User: The target is UPF0235 protein FRD01_16450 from the bacterium Microvenator marinus, and the binder is a nanobody of 119 residues. Residues are counted straight along each chain, so the nanobody numbers follow no antibody scheme.
Target sequence: MSVFEAKDGGTLIRVYAAPRASKEAVIGEFDGMLKVAVKAPPVDGAANKAFEKFLGKKLGSPVTLVSGASGRRKVFWVEMDPEDVAARLA
Starting nanobody, the first parent: EVQLVESGGGVVQPGGSLRLSCAASGSISSNYAMAWYRQAPGKQRELVALIGSRGRRLSADSVKGRFTISRVNAKDTVYLQMNSLRPEDTALYYCYMSQSPGGDQDDYWGQGTLVTVSS

Predicted starting complex, target first:
């Protein structure tokens, strides 16, 4: 599976979640997922919101969690073409 | 700075239809996503459908083919057309908006509108 997948005119972003980190960053790619760190604790609501805000800020467009609310493997959607998403998250 | 007002919830028999509305008002950017979420008793809140400001949309697999999110041009109102309703669609339905003015994502929630599907 690709880290970035075209879906319904936008992009699905496959994330491996790293909550409770000291810094917020895109760490790299792992197993077809983008490893992303946020400071928020791994309480699902807080961490999920932090991932949306972190990715949304990097992309300049709203990012919405679409699956994986309670796990480390999460999928988000953004109304952007995959090429633009990849460029901004590199 | 954004207010979301839902309407259209109610009681309906299985196989019936409902149309939910969510009117957004306030300082709305040109770059947003609007969505419907639902939460049934004892379950986690889940995404039902979302629509971006360019009109691109995504629906959850559980409602694909039955629910359609749409937006009226020149209004900041989204609709959720719910057809072929099932008892498992019974939930409190929330309108949601996310926008990124200046790069920071702001999230807004409505109060919810109850949908009950009972035989």
């Amino acid at each position: 599976m690709s880290v970035f997948e075209a879906k319904d005119g936008g992009t699905l972003i496959r994330v491996y979640a790293a909550p409770r980190a000291s810094k917020e960053a895109v760490i790299g790619e792992f197993d077809g997922m983008l490893k992303v760190a946020v400071k928020a604790p791994p309480v699902d609501g807080a961490a999920n919101k932090a991932f949306e805000k972190f990715l949304g800020k990097k992309l300049g467009s709203p990012v919405t969690l679409v699956s994986g609310a309670s796990g480390r493997r999460k999928v988000f959607w953004v109304e952007m073409d995959p090429e633009d998403v990849a460029a901004r998250l590199a | 700075e954004v207010q979301l007002v839902e309407s259209g919830g109610g009681v309906v028999q299985p196989g019936g239809s409902l149309r939910l509305s969510c009117a957004a008002s306030g300082s709305i950017s040109s770059n947003y996503a609007m969505a419907w979420y639902r939460q049934a008793p004892g379950k986690q809140r889940e995404l039902v459908a979302l629509i971006g400001s360019r009109g691109r949309r995504l629906s959850a697999d559980s409602v694909k083919g039955r629910f359609t999110i749409s937006r009226v041009n020149a209004k900041d109102t989204v609709y959720l057309q719910m057809n072929s309703l099932r008892p498992e669609d019974t939930a409190l339905y929330y309108c949601y908006m996310s926008q990124s003015p200046g790069g920071d994502q702001d999230d807004y929630w409505g109060q919810g509108t109850l949908v009950t599907v009972s035989s």
What does the binding site look like?

Model: Every pose, contact and verdict discussed here is computed; none is an experimental measurement. The site joins three kinds of surface. Target strands supply Lys7, Thr64, Val66 and the broad aromatic face of Trp77. A helix adds Lys49, Glu52, Lys53, Gly56 and Lys57, which is mostly positive charge. Loops contribute Asp8, Gly60, Ser61, Pro62, Val63 and Glu79.

In the starting pose, the nanobody's Leu47, Leu50 and Leu58 cover the greasy strand surface around Val66 and Trp77. CDR2 residues Ser53 to Arg56 line up along target Glu79 with backbone hydrogen bonds. CDR1 Asn31 bonds to Gly60 and Ser61, while CDR3 reaches the helix, where binder Asp104 forms a salt bridge with target Lys57.

User: Take p.Ala33Ile first. Position 33 is in CDR1, facing Pro62 and Thr64. What does the larger side chain do?

Model: This mutant is predicted to bind about as well as the parent, so the parent stays as it is. Alanine makes only slight contact with target Pro62 and Thr64, whereas isoleucine rests against Pro62 and Trp77. That is a sensible match of greasy surfaces, but the salt bridge from binder Asp104 to target Lys57 disappears in the same model, which may offset the gain.

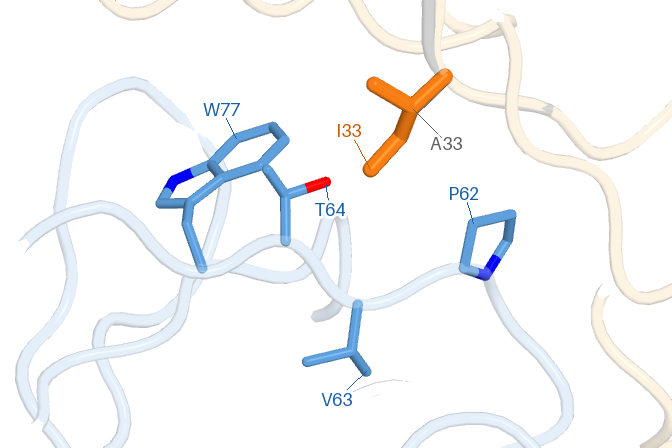
Close-up of p.Ala33Ile with target residues Pro62, Val63, Thr64 and Trp77; the old side chain is gray, the new one orange and the target blue. Only one of the repeated predictions is pictured each time, with dashes for its possible hydrogen bonds; the text counts only contacts that most of the models share.

User: Next, p.Arg56Gly + p.Arg57Thr in CDR2. Arg56 has many contacts in the starting pose. What happens when both arginines go?

Model: The double mutant is predicted to bind better, and it becomes the parent. On paper it gives up a lot: Arg56 had a salt bridge with target Asp81, a side-chain bond to the backbone of Gly9, and contact with Trp77 and Glu79. Gly56 keeps only the backbone hydrogen bond to Glu79. Thr57 gains a backbone-to-backbone bond with target Asp8, which Arg57 only grazed. Contacts from Leu58, Asp104 and Gln105 to target lysines also drop out, so the contact list does not explain the improvement, and the two substitutions cannot be credited separately.

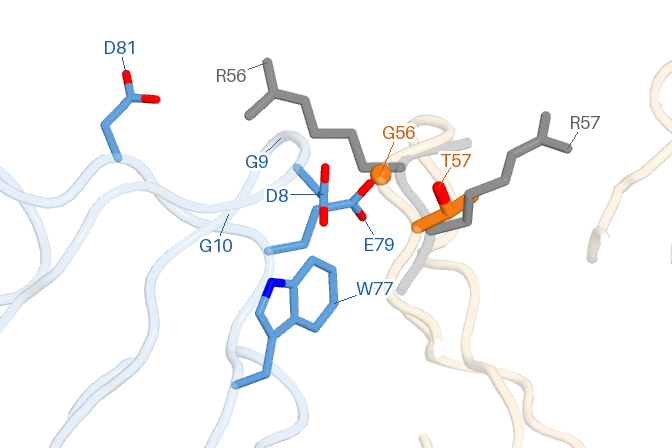
Close-up of p.Arg56Gly + p.Arg57Thr with target residues Asp8, Gly9, Gly10, Trp77, Glu79 and Asp81.

User: On that parent, consider p.Met34Arg + p.Ser98Thr, one residue in CDR1 and one in CDR3.

Model: No real change is predicted, and the parent is kept. Residue 34 has no lasting contact with the target as methionine or as arginine. At 98, serine only brushes target Pro62, while threonine sits firmly against it, and the neighboring Pro101 settles on Gly60 and Ser61. Against that, binder Asn31 loses its hydrogen bond to Ser61. The gains and the loss may roughly cancel.

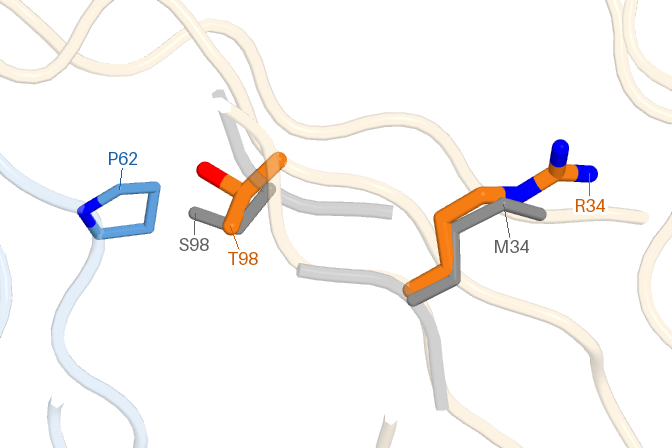
Close-up of p.Met34Arg + p.Ser98Thr with target residue Pro62.

User: What about p.Gln105Val? Gln105 is in CDR3, and its side chain bonds to the backbone of target Val63.

Model: The predicted binding is level with the parent's, so valine is not carried forward. Being nonpolar, it cannot replace the glutamine's hydrogen bond; it lies against target Gly56 instead. Elsewhere, Ser100 picks up contact with Ser61 and Thr57 loses its backbone bond with Asp8. One modest contact seems to have been exchanged for another.

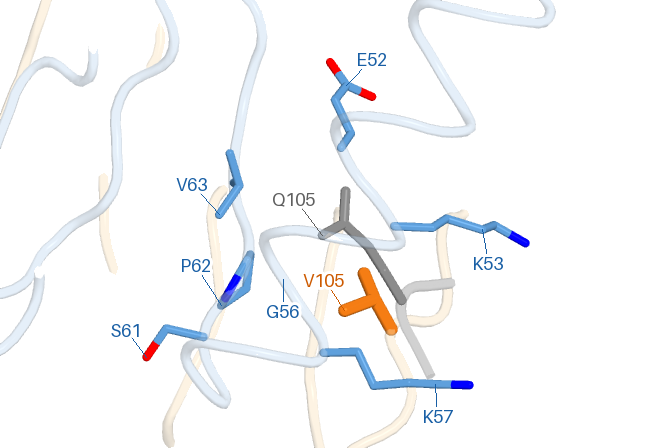
Close-up of p.Gln105Val with target residues Glu52, Lys53, Gly56, Lys57, Ser61, Pro62 and Val63.

User: Now p.Ser98Thr by itself, without the change at 34.

Model: It too is predicted to bind about as well as the parent, which remains in place. Both serine and threonine touch target Pro62 only lightly here. The substitution adds a single methyl group, and in this pose that group finds little new to lean on.

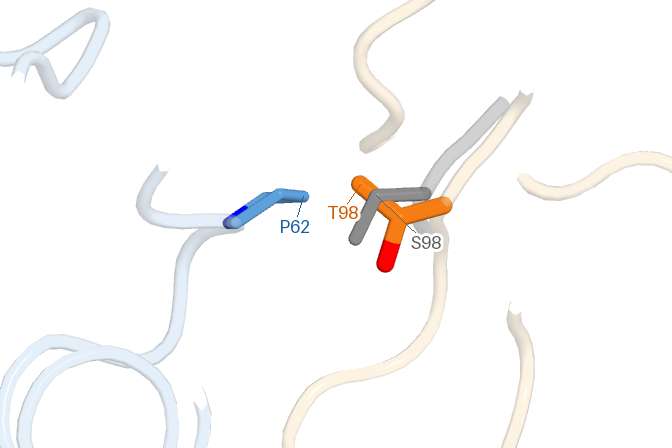
Close-up of p.Ser98Thr with target residue Pro62.

User: And p.Tyr32Ser in CDR1, which swaps a large aromatic ring for a small polar side chain?

Model: Again the prediction is a draw, and Tyr32 stays. The tyrosine has only light contact with target Pro62 and Glu79, and serine keeps a light touch on Pro62. Since the ring is hardly used at this interface, its removal plausibly costs little.

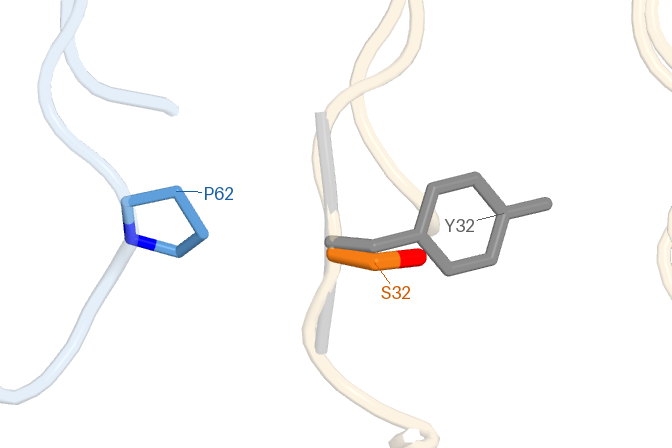
Close-up of p.Tyr32Ser with target residue Pro62.

User: Then p.Thr57Glu + p.Ser98Val, pairing a charge in CDR2 with a greasier residue in CDR3.

Model: This mutant is predicted to bind no differently, and the parent holds. Glu57 keeps the backbone-to-backbone bond with target Asp8, a contact that does not depend on the side chain. Val98 settles against Pro62 more fully than serine does. A negative side chain near Asp8 could offset that greasy contact, though the pair was not separated.

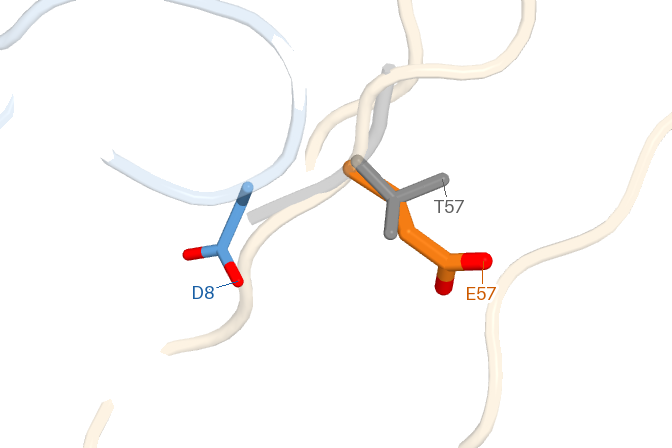
Close-up of p.Thr57Glu, from the mutant p.Thr57Glu + p.Ser98Val, with target residue Asp8.

User: Position 105 again, this time p.Gln105Arg. The helix nearby has both lysines and Glu52.

Model: The mutant is predicted to match the parent, not beat it, so Gln105 stays. Arginine keeps the side-chain bond to the backbone of Val63, adds a salt bridge with target Glu52 and lies along Lys53. Those look like gains, but Lys53 carries the same positive charge as arginine, which may take back some of the benefit.

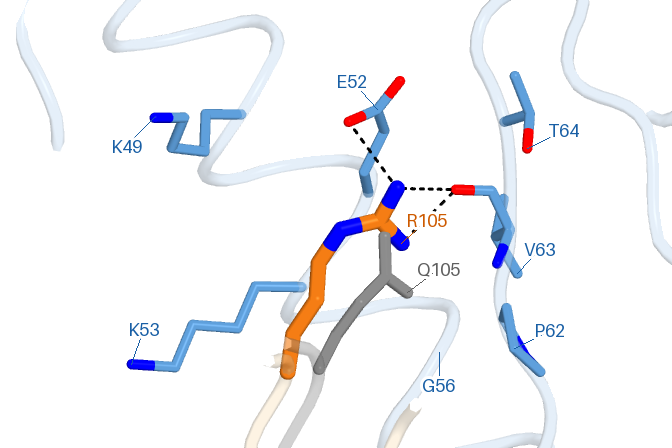
Close-up of p.Gln105Arg with target residues Lys49, Glu52, Lys53, Gly56, Pro62, Val63 and Thr64.

User: p.Asp104Arg reverses a charge in CDR3 close to target Lys57. How does it fare?

Model: It is predicted to bind about equally well, and the parent is unchanged. In this parent Asp104 only grazes Lys57, without the salt bridge of the starting pose, and Arg104 makes no lasting contact at all. With so little interaction to lose, the reversal may simply go unfelt.

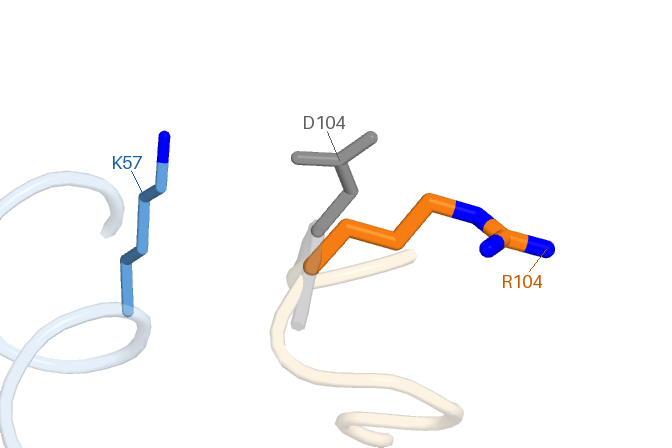
Close-up of p.Asp104Arg with target residue Lys57.

User: Return to p.Ala33Ile, now on the parent that carries Gly56 and Thr57.

Model: Here the mutant is predicted to bind better, and Ile33 joins the parent. Alanine's light contact with Pro62 and Thr64 gives way to a fuller one with target Pro62, Val63 and Trp77. Greasy isoleucine suits this nonpolar patch, and this time no other contact is lost. The same substitution made no difference on the starting nanobody, so its value appears to depend on its surroundings.

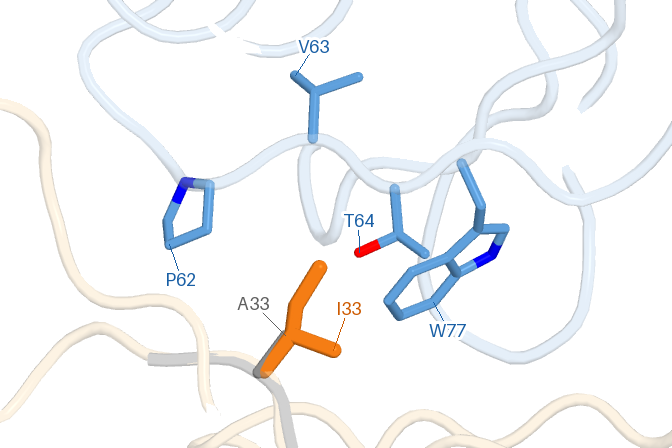
Close-up of p.Ala33Ile on the later parent, with target residues Pro62, Val63, Thr64 and Trp77.

User: With Ile33 in place, p.Ser98Thr can be asked about again too.

Model: On this parent it is predicted to bind better, so Thr98 is carried forward. The direct change is small: threonine lightly touches Thr64 as well as Pro62. In addition, Pro101 comes to rest on Gly60. The extra methyl may help fill the space beside Pro62, but contacts this slight explain the result only in part.

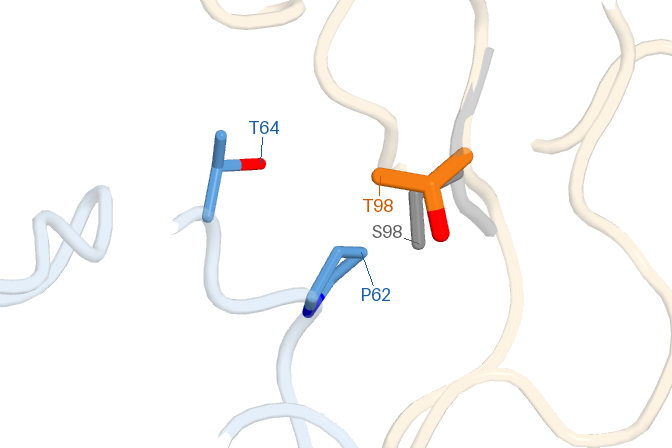
Close-up of p.Ser98Thr on the parent with Ile33, with target residues Pro62 and Thr64.

User: Now a triple, p.Gly52Leu + p.Ser100Glu + p.Gly102Thr: one position in CDR2 and two in CDR3, all with light contacts in the parent.

Model: The triple mutant is predicted to bind much worse, and the parent is kept. Gly52 sits by target Trp77 and Glu79, Ser100 by Pro62, and Gly102 by Lys53, Gly56 and Lys57. After the substitutions the model no longer settles on a trustworthy bound arrangement, so there are no new contacts to interpret. Replacing two glycines with bulkier residues may crowd the interface, but nothing here shows which of the three is responsible.

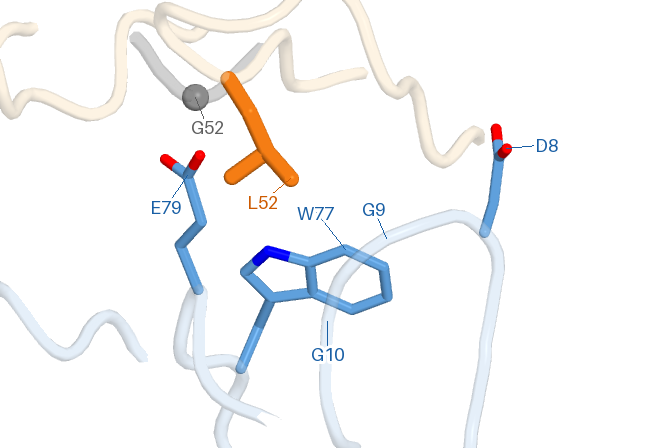
Close-up of p.Gly52Leu, from the mutant p.Gly52Leu + p.Ser100Glu + p.Gly102Thr, with target residues Asp8, Gly9, Gly10, Trp77 and Glu79.

User: What of p.Arg54Pro, in the stretch of CDR2 that runs along Glu79?

Model: It is predicted to bind much worse, and Arg54 stays. The arginine holds target Glu79 in three ways: a backbone hydrogen bond, a side-chain bond to the Glu79 backbone, and direct side-chain contact. Proline keeps only the last. It has no backbone N-H and no polar side chain, which probably accounts for both missing bonds. Pro101 also loses its contacts with Gly56, Gly60 and Ser61, and a regained bond from Gln105 to Val63 does not make up for that.

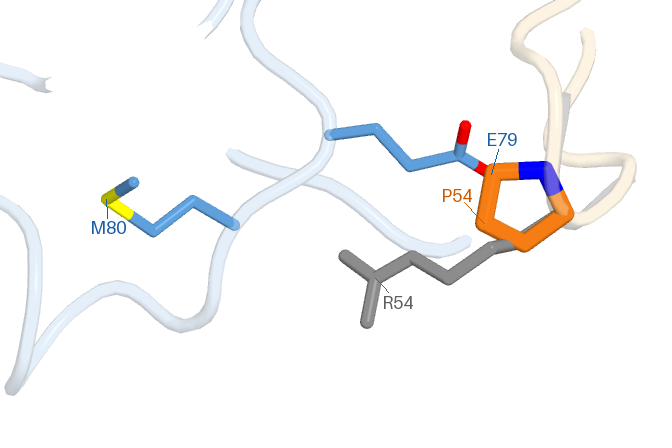
Close-up of p.Arg54Pro with target residues Glu79 and Met80.

User: p.Asp104Glu keeps the negative charge but lengthens the side chain. Does that reach the lysines?

Model: It does not, and the mutant is predicted to bind about the same; the parent stands. Neither aspartate nor glutamate has a lasting target contact in this comparison. Leu58 loses Val66, and Pro101 loses Gly56 and Gly60, yet the prediction hardly moves, and the contacts do not say why.

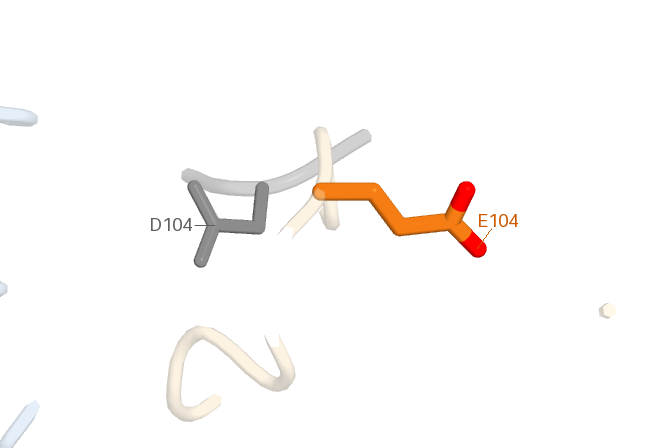
Close-up of p.Asp104Glu, where no target residue is close enough to be drawn.

User: p.Pro101Val, then, at the CDR3 residue lying on Gly56, Gly60 and Ser61.

Model: Predicted binding is unchanged, so Pro101 remains. Valine makes no lasting contact, but others step in: Asn31 bonds to the backbone of Gly60, while Ser100 and Gln105 both move onto Pro62. Leu58 loses Val66. The new contacts may compensate for the proline's absence.

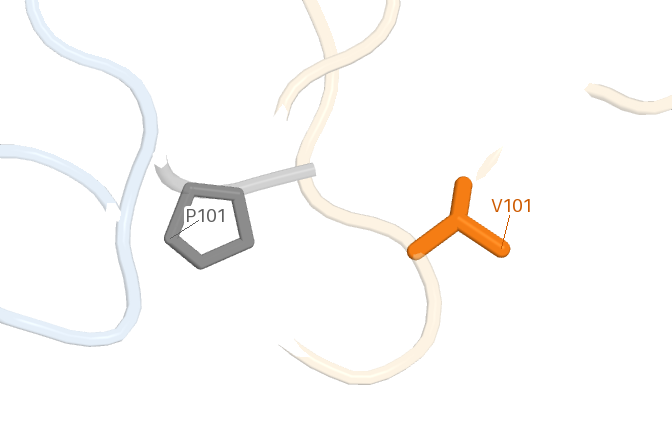
Close-up of p.Pro101Val, with the old binder laid onto the new pose and no target residue close enough to be drawn.

User: And p.Ser100Met + p.Pro101Val + p.Asp106Val, all in CDR3?

Model: This triple mutant is predicted to bind better and becomes the parent. Ser100 only skims Pro62, while Met100 covers Gly56, Gly60, Ser61 and Pro62, taking over the surface Pro101 leaves. Residue 106 has no lasting contact before or after. Leu50 gains Thr64, Thr98 sits more firmly on Pro62, and the Asp104 to Lys57 salt bridge returns. The long, greasy methionine is a plausible contributor, but since only p.Pro101Val has been examined alone, the gain belongs to the combination.

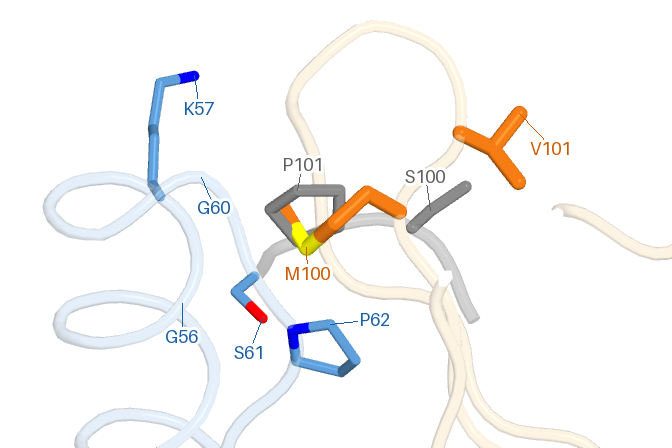
Close-up of p.Ser100Met + p.Pro101Val, from the mutant that also carries p.Asp106Val, with target residues Gly56, Lys57, Gly60, Ser61 and Pro62.

User: Which design is best overall, and what does this target want from a binder?

Model: The best is that last parent, which is predicted to bind much better than the starting nanobody. It carries Ile33, Gly56, Thr57, Thr98, Met100, Val101 and Val106.
Final nanobody: EVQLVESGGGVVQPGGSLRLSCAASGSISSNYIMAWYRQAPGKQRELVALIGSRGGTLSADSVKGRFTISRVNAKDTVYLQMNSLRPEDTALYYCYMTQMVGGDQVDYWGQGTLVTVSS

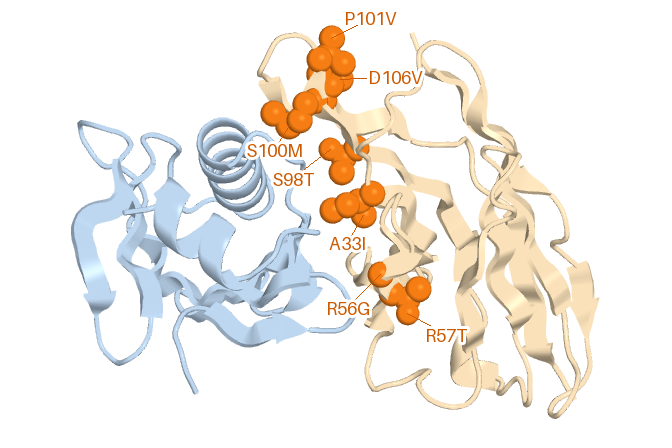
The whole final complex, with the target pale blue, the binder pale orange and the side chains that differ from the start shown as orange spheres.

The predictions favor greasy side chains over the patch formed by Pro62, Val63 and Trp77. Isoleucine at 33 fits there, though its benefit shows only once 56 and 57 have changed. Leu47, Leu50 and Leu58 cover the neighboring strands, but they are never varied, so their importance is inferred from contacts alone. Threonine at 98 helps only in the later setting, and methionine at 100 looks useful as part of its triple.

Along Glu79, CDR2 wants its backbone free to hydrogen-bond. Arg54 is the clearest case for keeping a residue, and proline there is the clearest thing to avoid. Glycine at 56 with threonine at 57 is favored over two arginines, a warning that a longer contact list need not mean a better prediction.

Positions 32, 104 and 105 tolerate the changes tried, so extra charge at 104 or 105 is not a dependable route to improvement, even beside the lysines. Finally, the predictions advise against combining leucine at 52, glutamate at 100 and threonine at 102, although which of them does the harm remains open.